# Reading an antibody interface on a bacterial DUF3781 protein

A tyrosine on a helix is the only aromatic residue in this site, a surface otherwise made of charged and polar side chains and a few aliphatic ones. It belongs to our target, a bacterial DUF3781 domain-containing protein, and the binder is an antibody Fv.

Target sequence: MNKEILLSNIDKIHTTKMGMDRIKKNLKLNTNDIIEYCKNKILDKNCNIYKQGKNWYCEINNIRITINAYSYTIITSHTIH

Starting design: VH: QVQLQESGPGLVKPSETLSLTCTVSGFSIIDKSFHWVRQAPGKGLEWLGVIDEDGKTNYNTPFTSRLTISVDTSKNQFSLKLSSVTAADTAVYYCAREKLQGLAHWGQGTLVTVSS VL: EIVLTQSPDFQSVTPKEKVTITCRASQSARIGLHWYQQKPDQSPKLLIKHRKKLHSGIPSRFSGSGSGTDFTLTINSLEAEDAATYYCQQSESYIDTFGQGTKLEIK

Computed backbone of the complex, before any changes:
């Protein structure tokens, strides 16, 4: 699947107010710029990006970011071990 | 209002360490990526290095042994130290904030002259 | 390391003309290719991000195109204020690089 589709639409990535709090907690972030942080991870060349079902999965540095492919909404972000 | 401002000595003696600070106002530097870029008089832009959102640094190859970029979150500042300078290090030094890979905000630049 | 070579180095142009500046990368830059304008005695200004995305506040006469190793900045109907030096920059590598610059002057 061509990950360039997701990367070309990076500016559309967003989440809900509840999603912002969840991401901050799950990734243990100290910043309020949560969406920018996630976008930087997705843009990193070492980020493994693949589409499965209705979602994009973006994996880097033991972080997984899951994005709905239609709405570009971040569904979950968490560490994987 | 987002602003970046370089500060430091305008004159540095050969063999000494060039030390610059970029003061950021209008937003917090926490978990953000910042670059240093320089421009020798009459020349093009030269990328020096970055400190990324995780605090990791990458330096341009000629500078790996002489360059240190660091962050002081308590002062909302990041800094550059370039050791063992020569006249070839005379340049305008810019700090810049990266936003989604583009260098969206730049300081005004500060001229540093390396001379005896 | 990705080397960027711009063409031309210098161009003298007439207002209202279409201007094309190219940037060739030594290996693929994917989407990580950006364009900057620098006027004399000023800081660089981001024009275009990710090959073709116009930065906020930049006039629509500026556009970018290209993919892989070949990229183009176009100024449609040049204005006098566009006299400047233009740089491409890549962020695909962990070590960023700039092109050598293209200087535009107005006849």
């Amino acid at each position: 699947m061509n990950k360039e589709i997701l990367l070309s639409n990076i500016d559309k990535i967003h989440t809900t107010k509840m999603g912002m709090d969840r991401i901050k907690k799950n990734l243990k972030l100290n910043t309020n710029d949560i969406i920018e942080y996630c976008k930087n991870k997705i843009l990193d060349k070492n980020c493994n990006i693949y589409k499965q079902g209705k979602n994009w999965y973006c994996e880097i540095n033991n972080i997984r970011i899951t994005i709905n492919a239609y709405s570009y909404t971040i569904i979950t972000s968490h560490t994987i071990h | 209002q987002v602003q970046l401002q370089e500060s430091g000595p305008g004159l540095v003696k050969p063999s000494e360490t060039l030390s610059l600070t970029c003061t950021v106002s209008g937003f917090s530097i926490i978990d953000k990526s910042f670059h240093w870029v320089r421009q020798a008089p009459g020349k093009g832009l030269e990328w020096l290095g970055v400190i990324d959102e995780d605090g990791k640094t990458n330096y341009n190859t000629p500078f790996t042994s002489r360059l240190t970029i660091s962050v002081d979150t308590s002062k909302n500042q990041f800094s550059l130290k370039l050791s063992s300078v020569t006249a070839a290090d005379t340049a305008v030094y810019y700090c810049a904030r990266e936003k989604l890979q583009g260098l969206a905000h730049w300081g005004q630049g500060t001229l540093v002259t390396v001379s005896s | 390391e990705i080397v960027l070579t711009q063409s031309p180095d210098f161009q003298s142009v007439t207002p209202k003309e279409k201007v094309t500046i190219t940037c060739r990368a030594s290996q693929s830059a994917r989407i990580g290719l950006h364009w900057y304008q620098q006027k004399p005695d000023q800081s660089p200004k981001l024009l275009i991000k990710h090959r073709k995305k116009l930065h906020s506040g930049i006039p629509s006469r500026f556009s970018g195109s290209g993919s892989g190793t070949d990229f183009t900045l176009t100024i449609n109907s040049l204005e006098a204020e566009d006299a400047a030096t233009y740089y491409c920059q890549q962020s695909e590598s962990y070590i960023d690089t700039f092109g050598q610059g293209t200087k535009l002057e107005i006849k």

HC and LC mark residues of the antibody's heavy and light chains, and residues without a chain label belong to the target. Numbering is sequential along each chain and follows no antibody scheme. All structures and outcomes here are computed predictions, and real binding may differ.

At the start, the HC loops face that tyrosine, Tyr37, and its neighbours from Asn30 to Leu43. The LC reaches the N-terminal helix and the stretch from Leu43 to Asn46. Each design is made from, and compared with, the best one so far, which we call the template.

## Design 1: HC arginine 97 to tyrosine

Predicted binding is reduced after HC arginine 97 is changed to tyrosine. The arginine, at the base of CDR-H3, forms a salt bridge with Glu36, which a neutral phenol cannot reproduce. Losing that pairing is the likely cost, though the variant cannot be placed reliably enough to say what the tyrosine does.

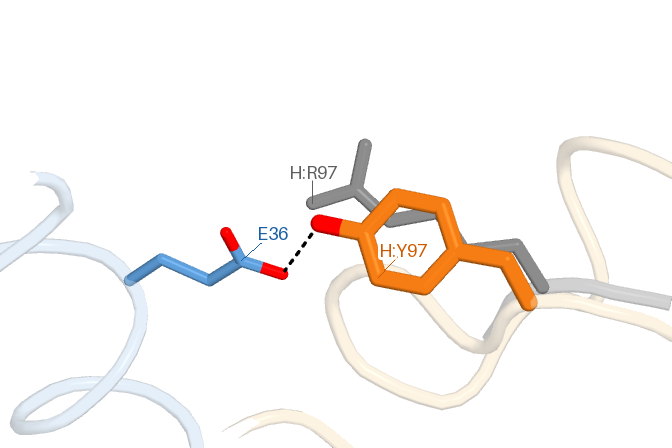
HC arginine 97 to tyrosine beside Glu36, with the old side chain in gray, the new one in orange and the target in blue. Throughout, dashed lines are the polar contacts of just the one model drawn; only those that persist from model to model count as bonds in the text.

## Design 2: HC glutamate 53 to lysine

In the HC glutamate 53 to lysine variant, the modelled association is weaker than in the template. This CDR-H2 glutamate lies against Tyr37, Asn40 and Lys41 and pairs with the charge of Lys41. The variant's placement is uncertain, but reversing the charge plausibly turns attraction into repulsion.

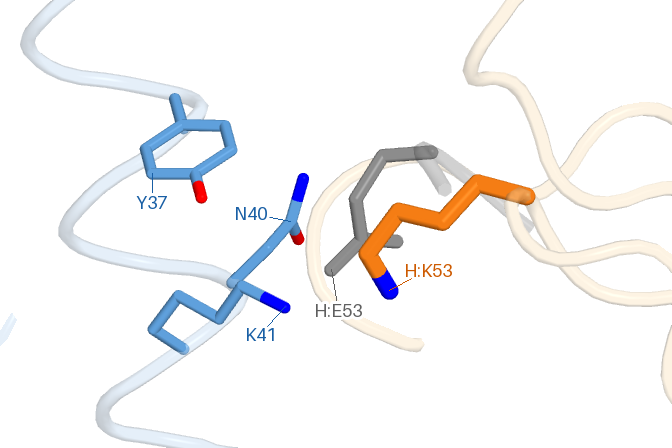
HC glutamate 53 to lysine, with Tyr37, Asn40 and Lys41.

## Design 3: LC isoleucine 31 to threonine

The prediction for LC isoleucine 31 to threonine is a loss of affinity. The isoleucine in CDR-L1 rests on Leu7 of the N-terminal helix. Threonine keeps the branching but is shorter and polar, so it probably covers a leucine less well. No dependable arrangement of the complex emerges to confirm this.

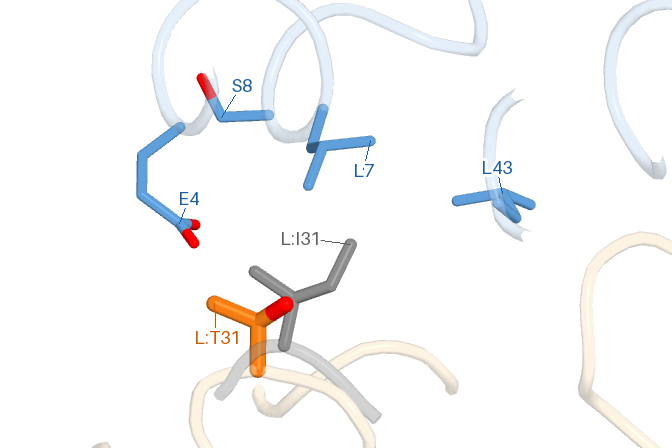
LC isoleucine 31 to threonine, with Glu4, Leu7, Ser8 and Leu43.

## Design 4: HC serine 33 to arginine

Computed binding improves greatly after HC serine 33 is changed to arginine. The serine in CDR-H1 makes no consistent contact, whereas arginine reaches across to lie against Asn40. LC Tyr94 also gains packing against Asp44. The longer side chain seems to fill unused space, and although its charge may suit the nearby acidic residues, no salt bridge appears. This design becomes the template.

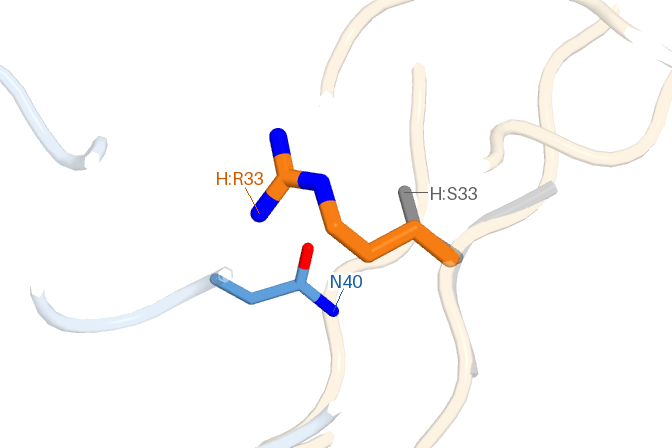
HC serine 33 to arginine, with Asn40.

## Design 5: LC tyrosine 94 to aspartate

The LC tyrosine 94 to aspartate variant is expected to bind about as strongly as the template. The CDR-L3 tyrosine lies along Asp44, Lys45 and Asn46, hydrogen bonding to Asp44 and Asn46. Aspartate keeps only the contact with Lys45, which suggests that the ring contributes less than its footprint implies. The template keeps its tyrosine.

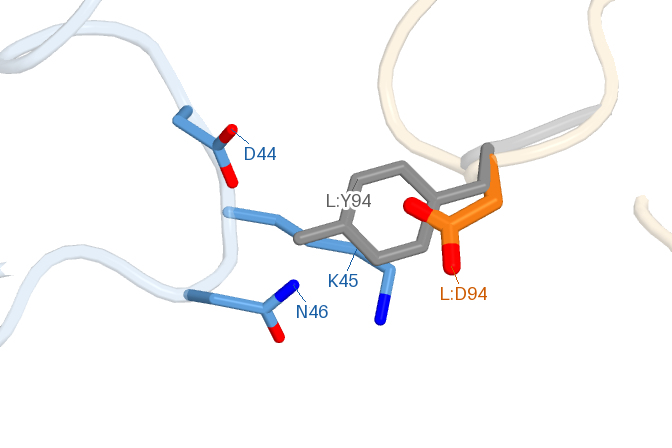
LC tyrosine 94 to aspartate, with Asp44, Lys45 and Asn46.

## Design 6: HC arginine 33 to glutamate

For HC arginine 33 to glutamate, the prediction is a large loss of binding. The arginine rests against Asn40, and with glutamate the antibody has no well-defined position on the target. A shorter side chain may fail to span the gap, and its negative charge may be unwelcome near Glu36, a helical turn from Asn40. Arginine stays.

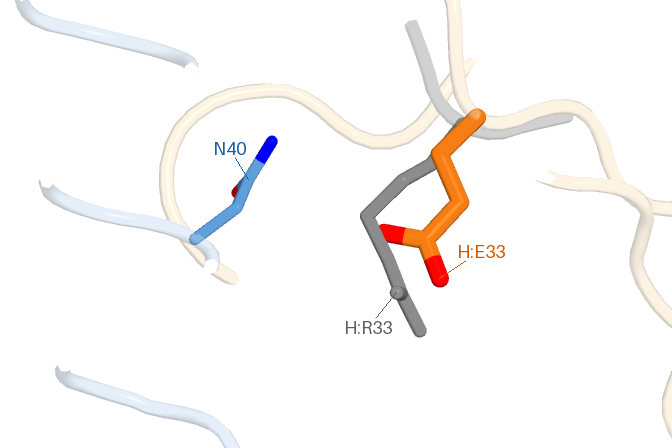
HC arginine 33 to glutamate beside Asn40, with the variant superimposed on the template's pose.

## Design 7: LC tyrosine 94 to glutamine

Predicted binding is essentially unchanged after LC tyrosine 94 is changed to glutamine. The hydrogen bonds to Asp44 and Asn46 go, and glutamine only grazes Lys45 and Asn46. Elsewhere, HC Lys32 gains a hydrogen bond to Thr31 while HC Asp31 loses its bond to that residue's backbone. The tyrosine again looks dispensable, but the template stands.

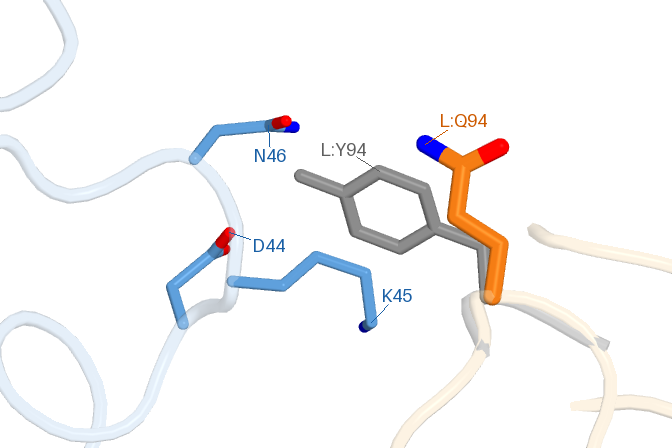
LC tyrosine 94 to glutamine, with Asp44, Lys45 and Asn46.

## Design 8: LC arginine 51 to serine

In the LC arginine 51 to serine variant, modelled binding is about as strong as in the template. The CDR-L2 arginine forms a salt bridge with Glu4, and serine makes no lasting contact. Charge pairs exposed to water often yield little net energy, which may be the case here. The mutation is not carried forward.

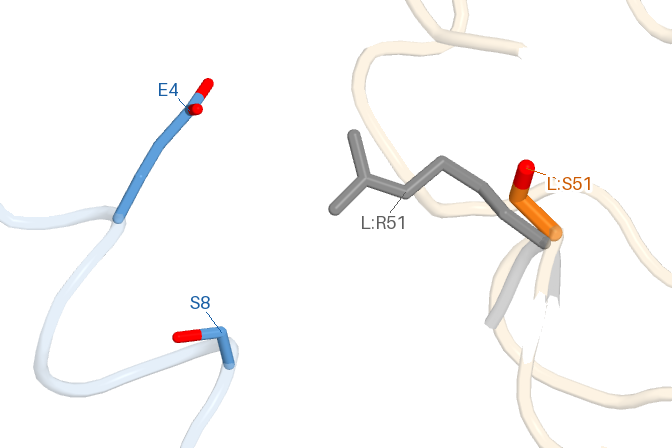
LC arginine 51 to serine, with Glu4 and Ser8.

## Design 9: HC arginine 97 to glycine

The computed result for HC arginine 97 to glycine is a loss of affinity. The salt bridge to Glu36 disappears, and glycine offers no stable contact in its place. Since a bulky ring and an absent side chain both fall short, the common cause is probably the missing positive charge.

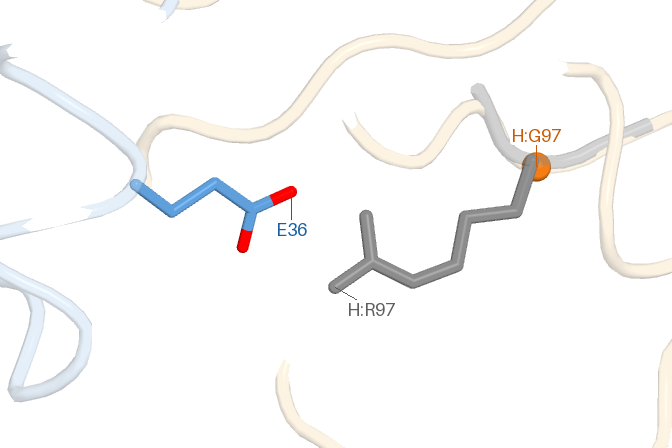
HC arginine 97 to glycine, with Glu36.

## Design 10: LC arginine 30 to glutamine

Expected binding stays about level after LC arginine 30 is changed to glutamine. This CDR-L1 arginine sits close to the like charge of Lys3, while neutral glutamine just brushes that lysine. Relieving the apparent repulsion brings no benefit, perhaps because these flexible side chains are well screened by water. The template keeps arginine.

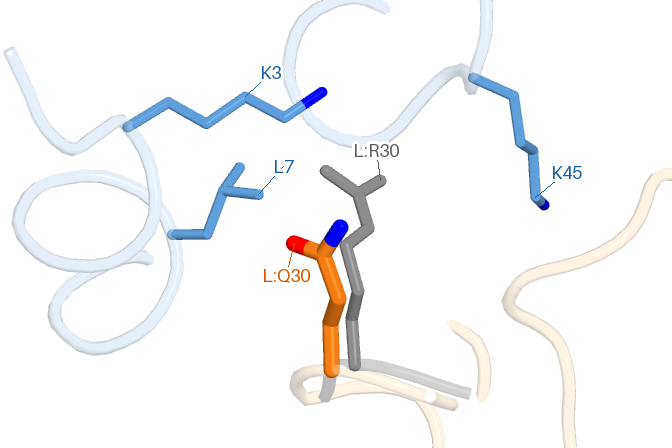
LC arginine 30 to glutamine, with Lys3, Leu7 and Lys45.

## Design 11: HC aspartate 54 to tyrosine

The HC aspartate 54 to tyrosine variant is predicted to bind far more weakly than the template. The CDR-H2 aspartate hydrogen bonds to Tyr37 and forms a salt bridge with Lys41. Tyrosine hydrogen bonds to both and leans on Lys41, but has no charge to offer.

The effects also spread. HC Asp31 loses its contacts with Tyr37 and the Asn30 backbone, and HC Arg33 leaves Asn40, although LC His50 gains contact with Leu43. The bulky ring probably unsettles neighbouring CDR-H1, adding to the cost of the lost salt bridge.

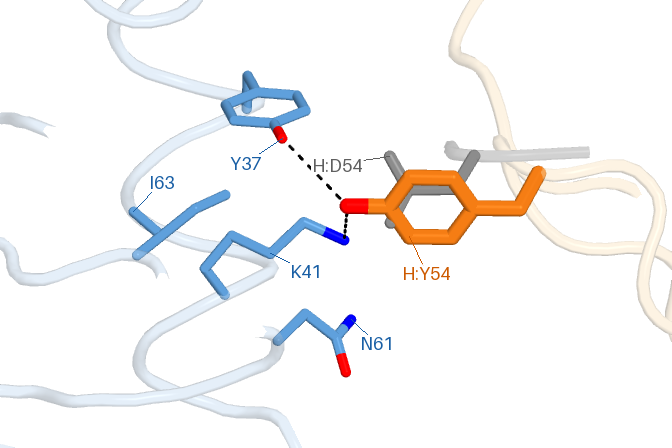
HC aspartate 54 to tyrosine, with Tyr37, Lys41, Asn61 and Ile63.

## Design 12: LC arginine 51 to tryptophan

For LC arginine 51 to tryptophan, the prediction is no appreciable change in binding. The Glu4 salt bridge is lost, the indole finds no steady partner, and HC Asp31 loses its hydrogen bond to the Thr31 backbone. With both serine and tryptophan tolerated, this position appears to bear little load. The template is unchanged.

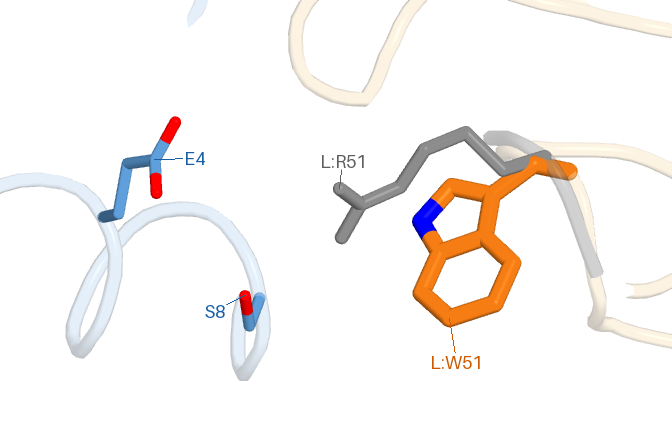
LC arginine 51 to tryptophan, with Glu4 and Ser8.

## Design 13: HC isoleucine 30 to alanine

Modelled binding is much the same after HC isoleucine 30 is changed to alanine. The CDR-H1 isoleucine touches Asn30 and Thr31, and alanine retains only Asn30. HC Lys32 gains a hydrogen bond to Thr31, which may compensate, while LC Lys53 loses its bond to the Ser8 backbone. Isoleucine stays, though its bulk seems unnecessary.

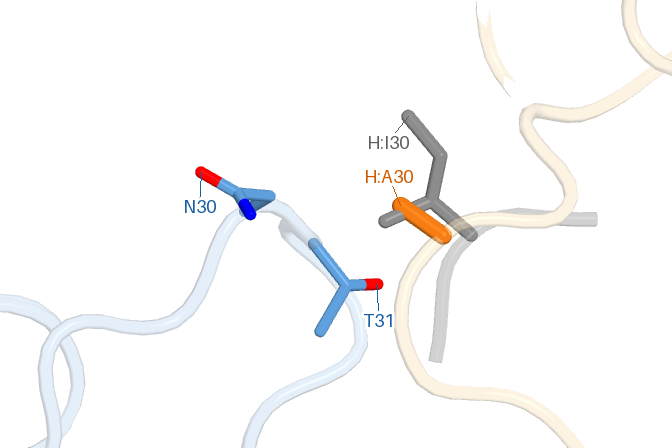
HC isoleucine 30 to alanine, with Asn30 and Thr31.

## Design 14: HC aspartate 31 to glycine

In the HC aspartate 31 to glycine variant, predicted binding is stronger than in the template. The CDR-H1 aspartate hydrogen bonds to the backbone of Asn30 and Thr31 and sits against Thr31 and Tyr37. Glycine only skims Thr31 and Tyr37, but the backbone of HC Ile30 now hydrogen bonds to Thr31, and HC Asp54 settles against Tyr37.

Glycine's small size and flexibility may let the loops seat better, and it may spare the cost of stripping water from a carboxylate. This design, which also carries HC Arg33, becomes the template.

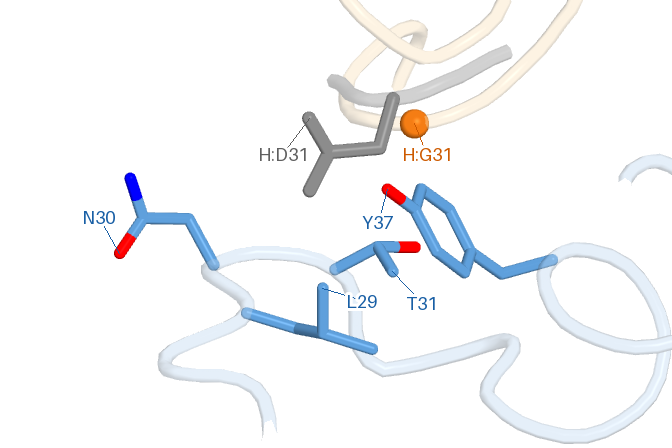
HC aspartate 31 to glycine, with Leu29, Asn30, Thr31 and Tyr37.

## Design 15: LC tyrosine 94 to histidine

The computed result for LC tyrosine 94 to histidine is no real change in affinity. Tyrosine's packing and hydrogen bonds with Asp44 and Asn46 give way to a glancing contact with Lys45. As with aspartate and glutamine, the target loop seems fairly indifferent to this side chain, and the mutation is not kept.

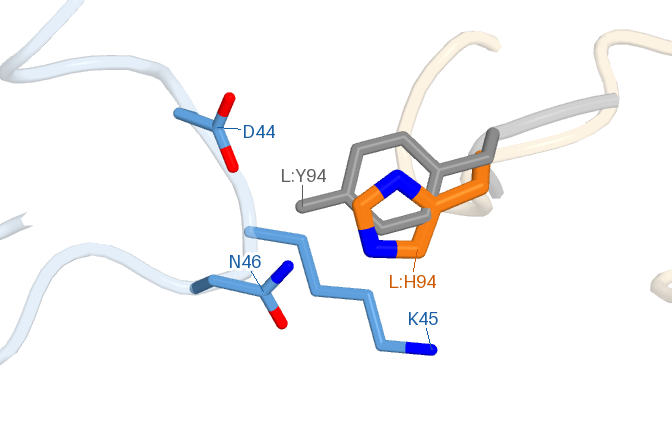
LC tyrosine 94 to histidine, with Asp44, Lys45 and Asn46.

## Design 16: HC aspartate 54 to glutamate

Expected binding is reduced after HC aspartate 54 is changed to glutamate. The hydrogen bond to Tyr37 and the salt bridge with Lys41 survive, but the packing against Tyr37 goes, as does that of HC Lys32 against Asp33. Taken with the tyrosine variant, this suggests that length matters here as well as charge, with even an extra methylene disturbing the fit.

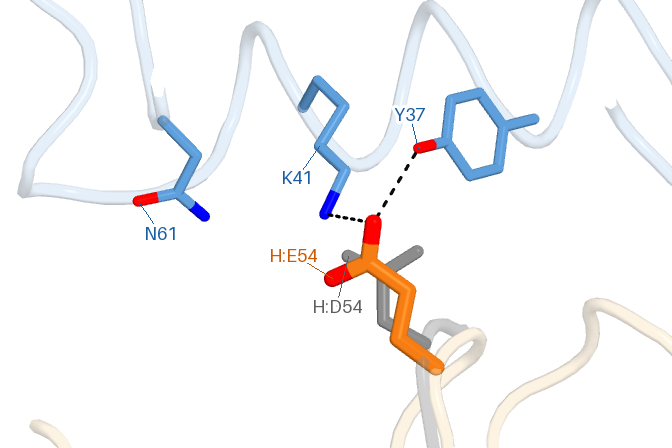
HC aspartate 54 to glutamate, with Tyr37, Lys41 and Asn61.

## Design 17: HC leucine 100 to valine

The HC leucine 100 to valine variant is modelled to bind more strongly than the template. The CDR-H3 leucine contacts Lys39 and Leu43, while valine keeps only Lys39. The LC takes up Leu43, with LC Ile31 lying against it and LC Arg30 hydrogen bonding to its backbone. LC Lys53 gains packing against Asp11 and loses its bond to the Ser8 backbone. The shorter side chain plausibly makes room for the LC to close in, and the mutation is kept.

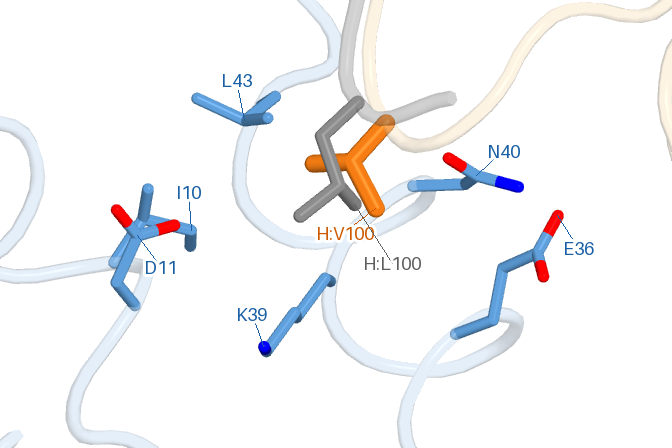
HC leucine 100 to valine, with Ile10, Asp11, Glu36, Lys39, Asn40 and Leu43.

## The resulting antibody

Design 17 is the best overall, combining HC serine 33 to arginine, HC aspartate 31 to glycine and HC leucine 100 to valine. Its predicted binding is far better than that of the start, and its interface is modelled with confidence.

Final sequence: VH: QVQLQESGPGLVKPSETLSLTCTVSGFSIIGKRFHWVRQAPGKGLEWLGVIDEDGKTNYNTPFTSRLTISVDTSKNQFSLKLSSVTAADTAVYYCAREKVQGLAHWGQGTLVTVSS VL: EIVLTQSPDFQSVTPKEKVTITCRASQSARIGLHWYQQKPDQSPKLLIKHRKKLHSGIPSRFSGSGSGTDFTLTINSLEAEDAATYYCQQSESYIDTFGQGTKLEIK

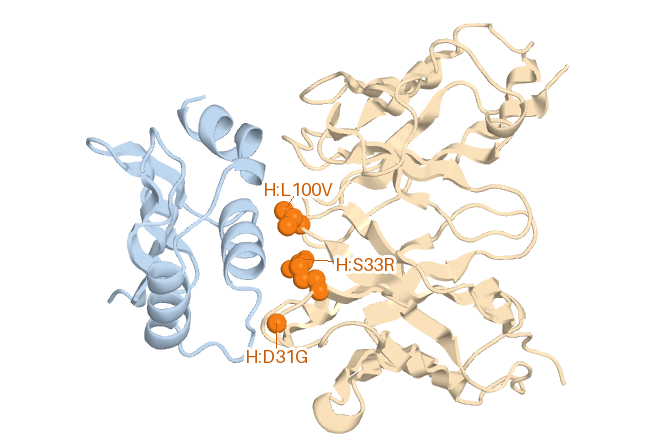
The whole final complex, with the target in pale blue, the binder in pale orange and the side chains that differ from the start as orange spheres.

## What this target wants from a binder

The predictions favor complementary charges along the helix that carries Tyr37: arginine at HC 97 for Glu36, and glutamate at HC 53 with a short aspartate at HC 54 for Lys41 and Tyr37. They strongly favor arginine at HC 33, long enough to reach Asn40. Around these anchors they prefer glycine at HC 31, a compact valine at HC 100 against Lys39, and a hydrophobic isoleucine at LC 31 over Leu7 and Leu43.

They disfavor reversing the charge at HC 33 or HC 53, removing it at HC 97, enlarging HC 54, or putting a small polar residue at LC 31. HC 30, LC 30, LC 51 and LC 94 tolerate the substitutions tried, though all were examined before HC Val100 altered the LC contacts. A visible contact is therefore not always an important one, and a smaller side chain can improve predicted binding where it appears to let its neighbours fit more closely.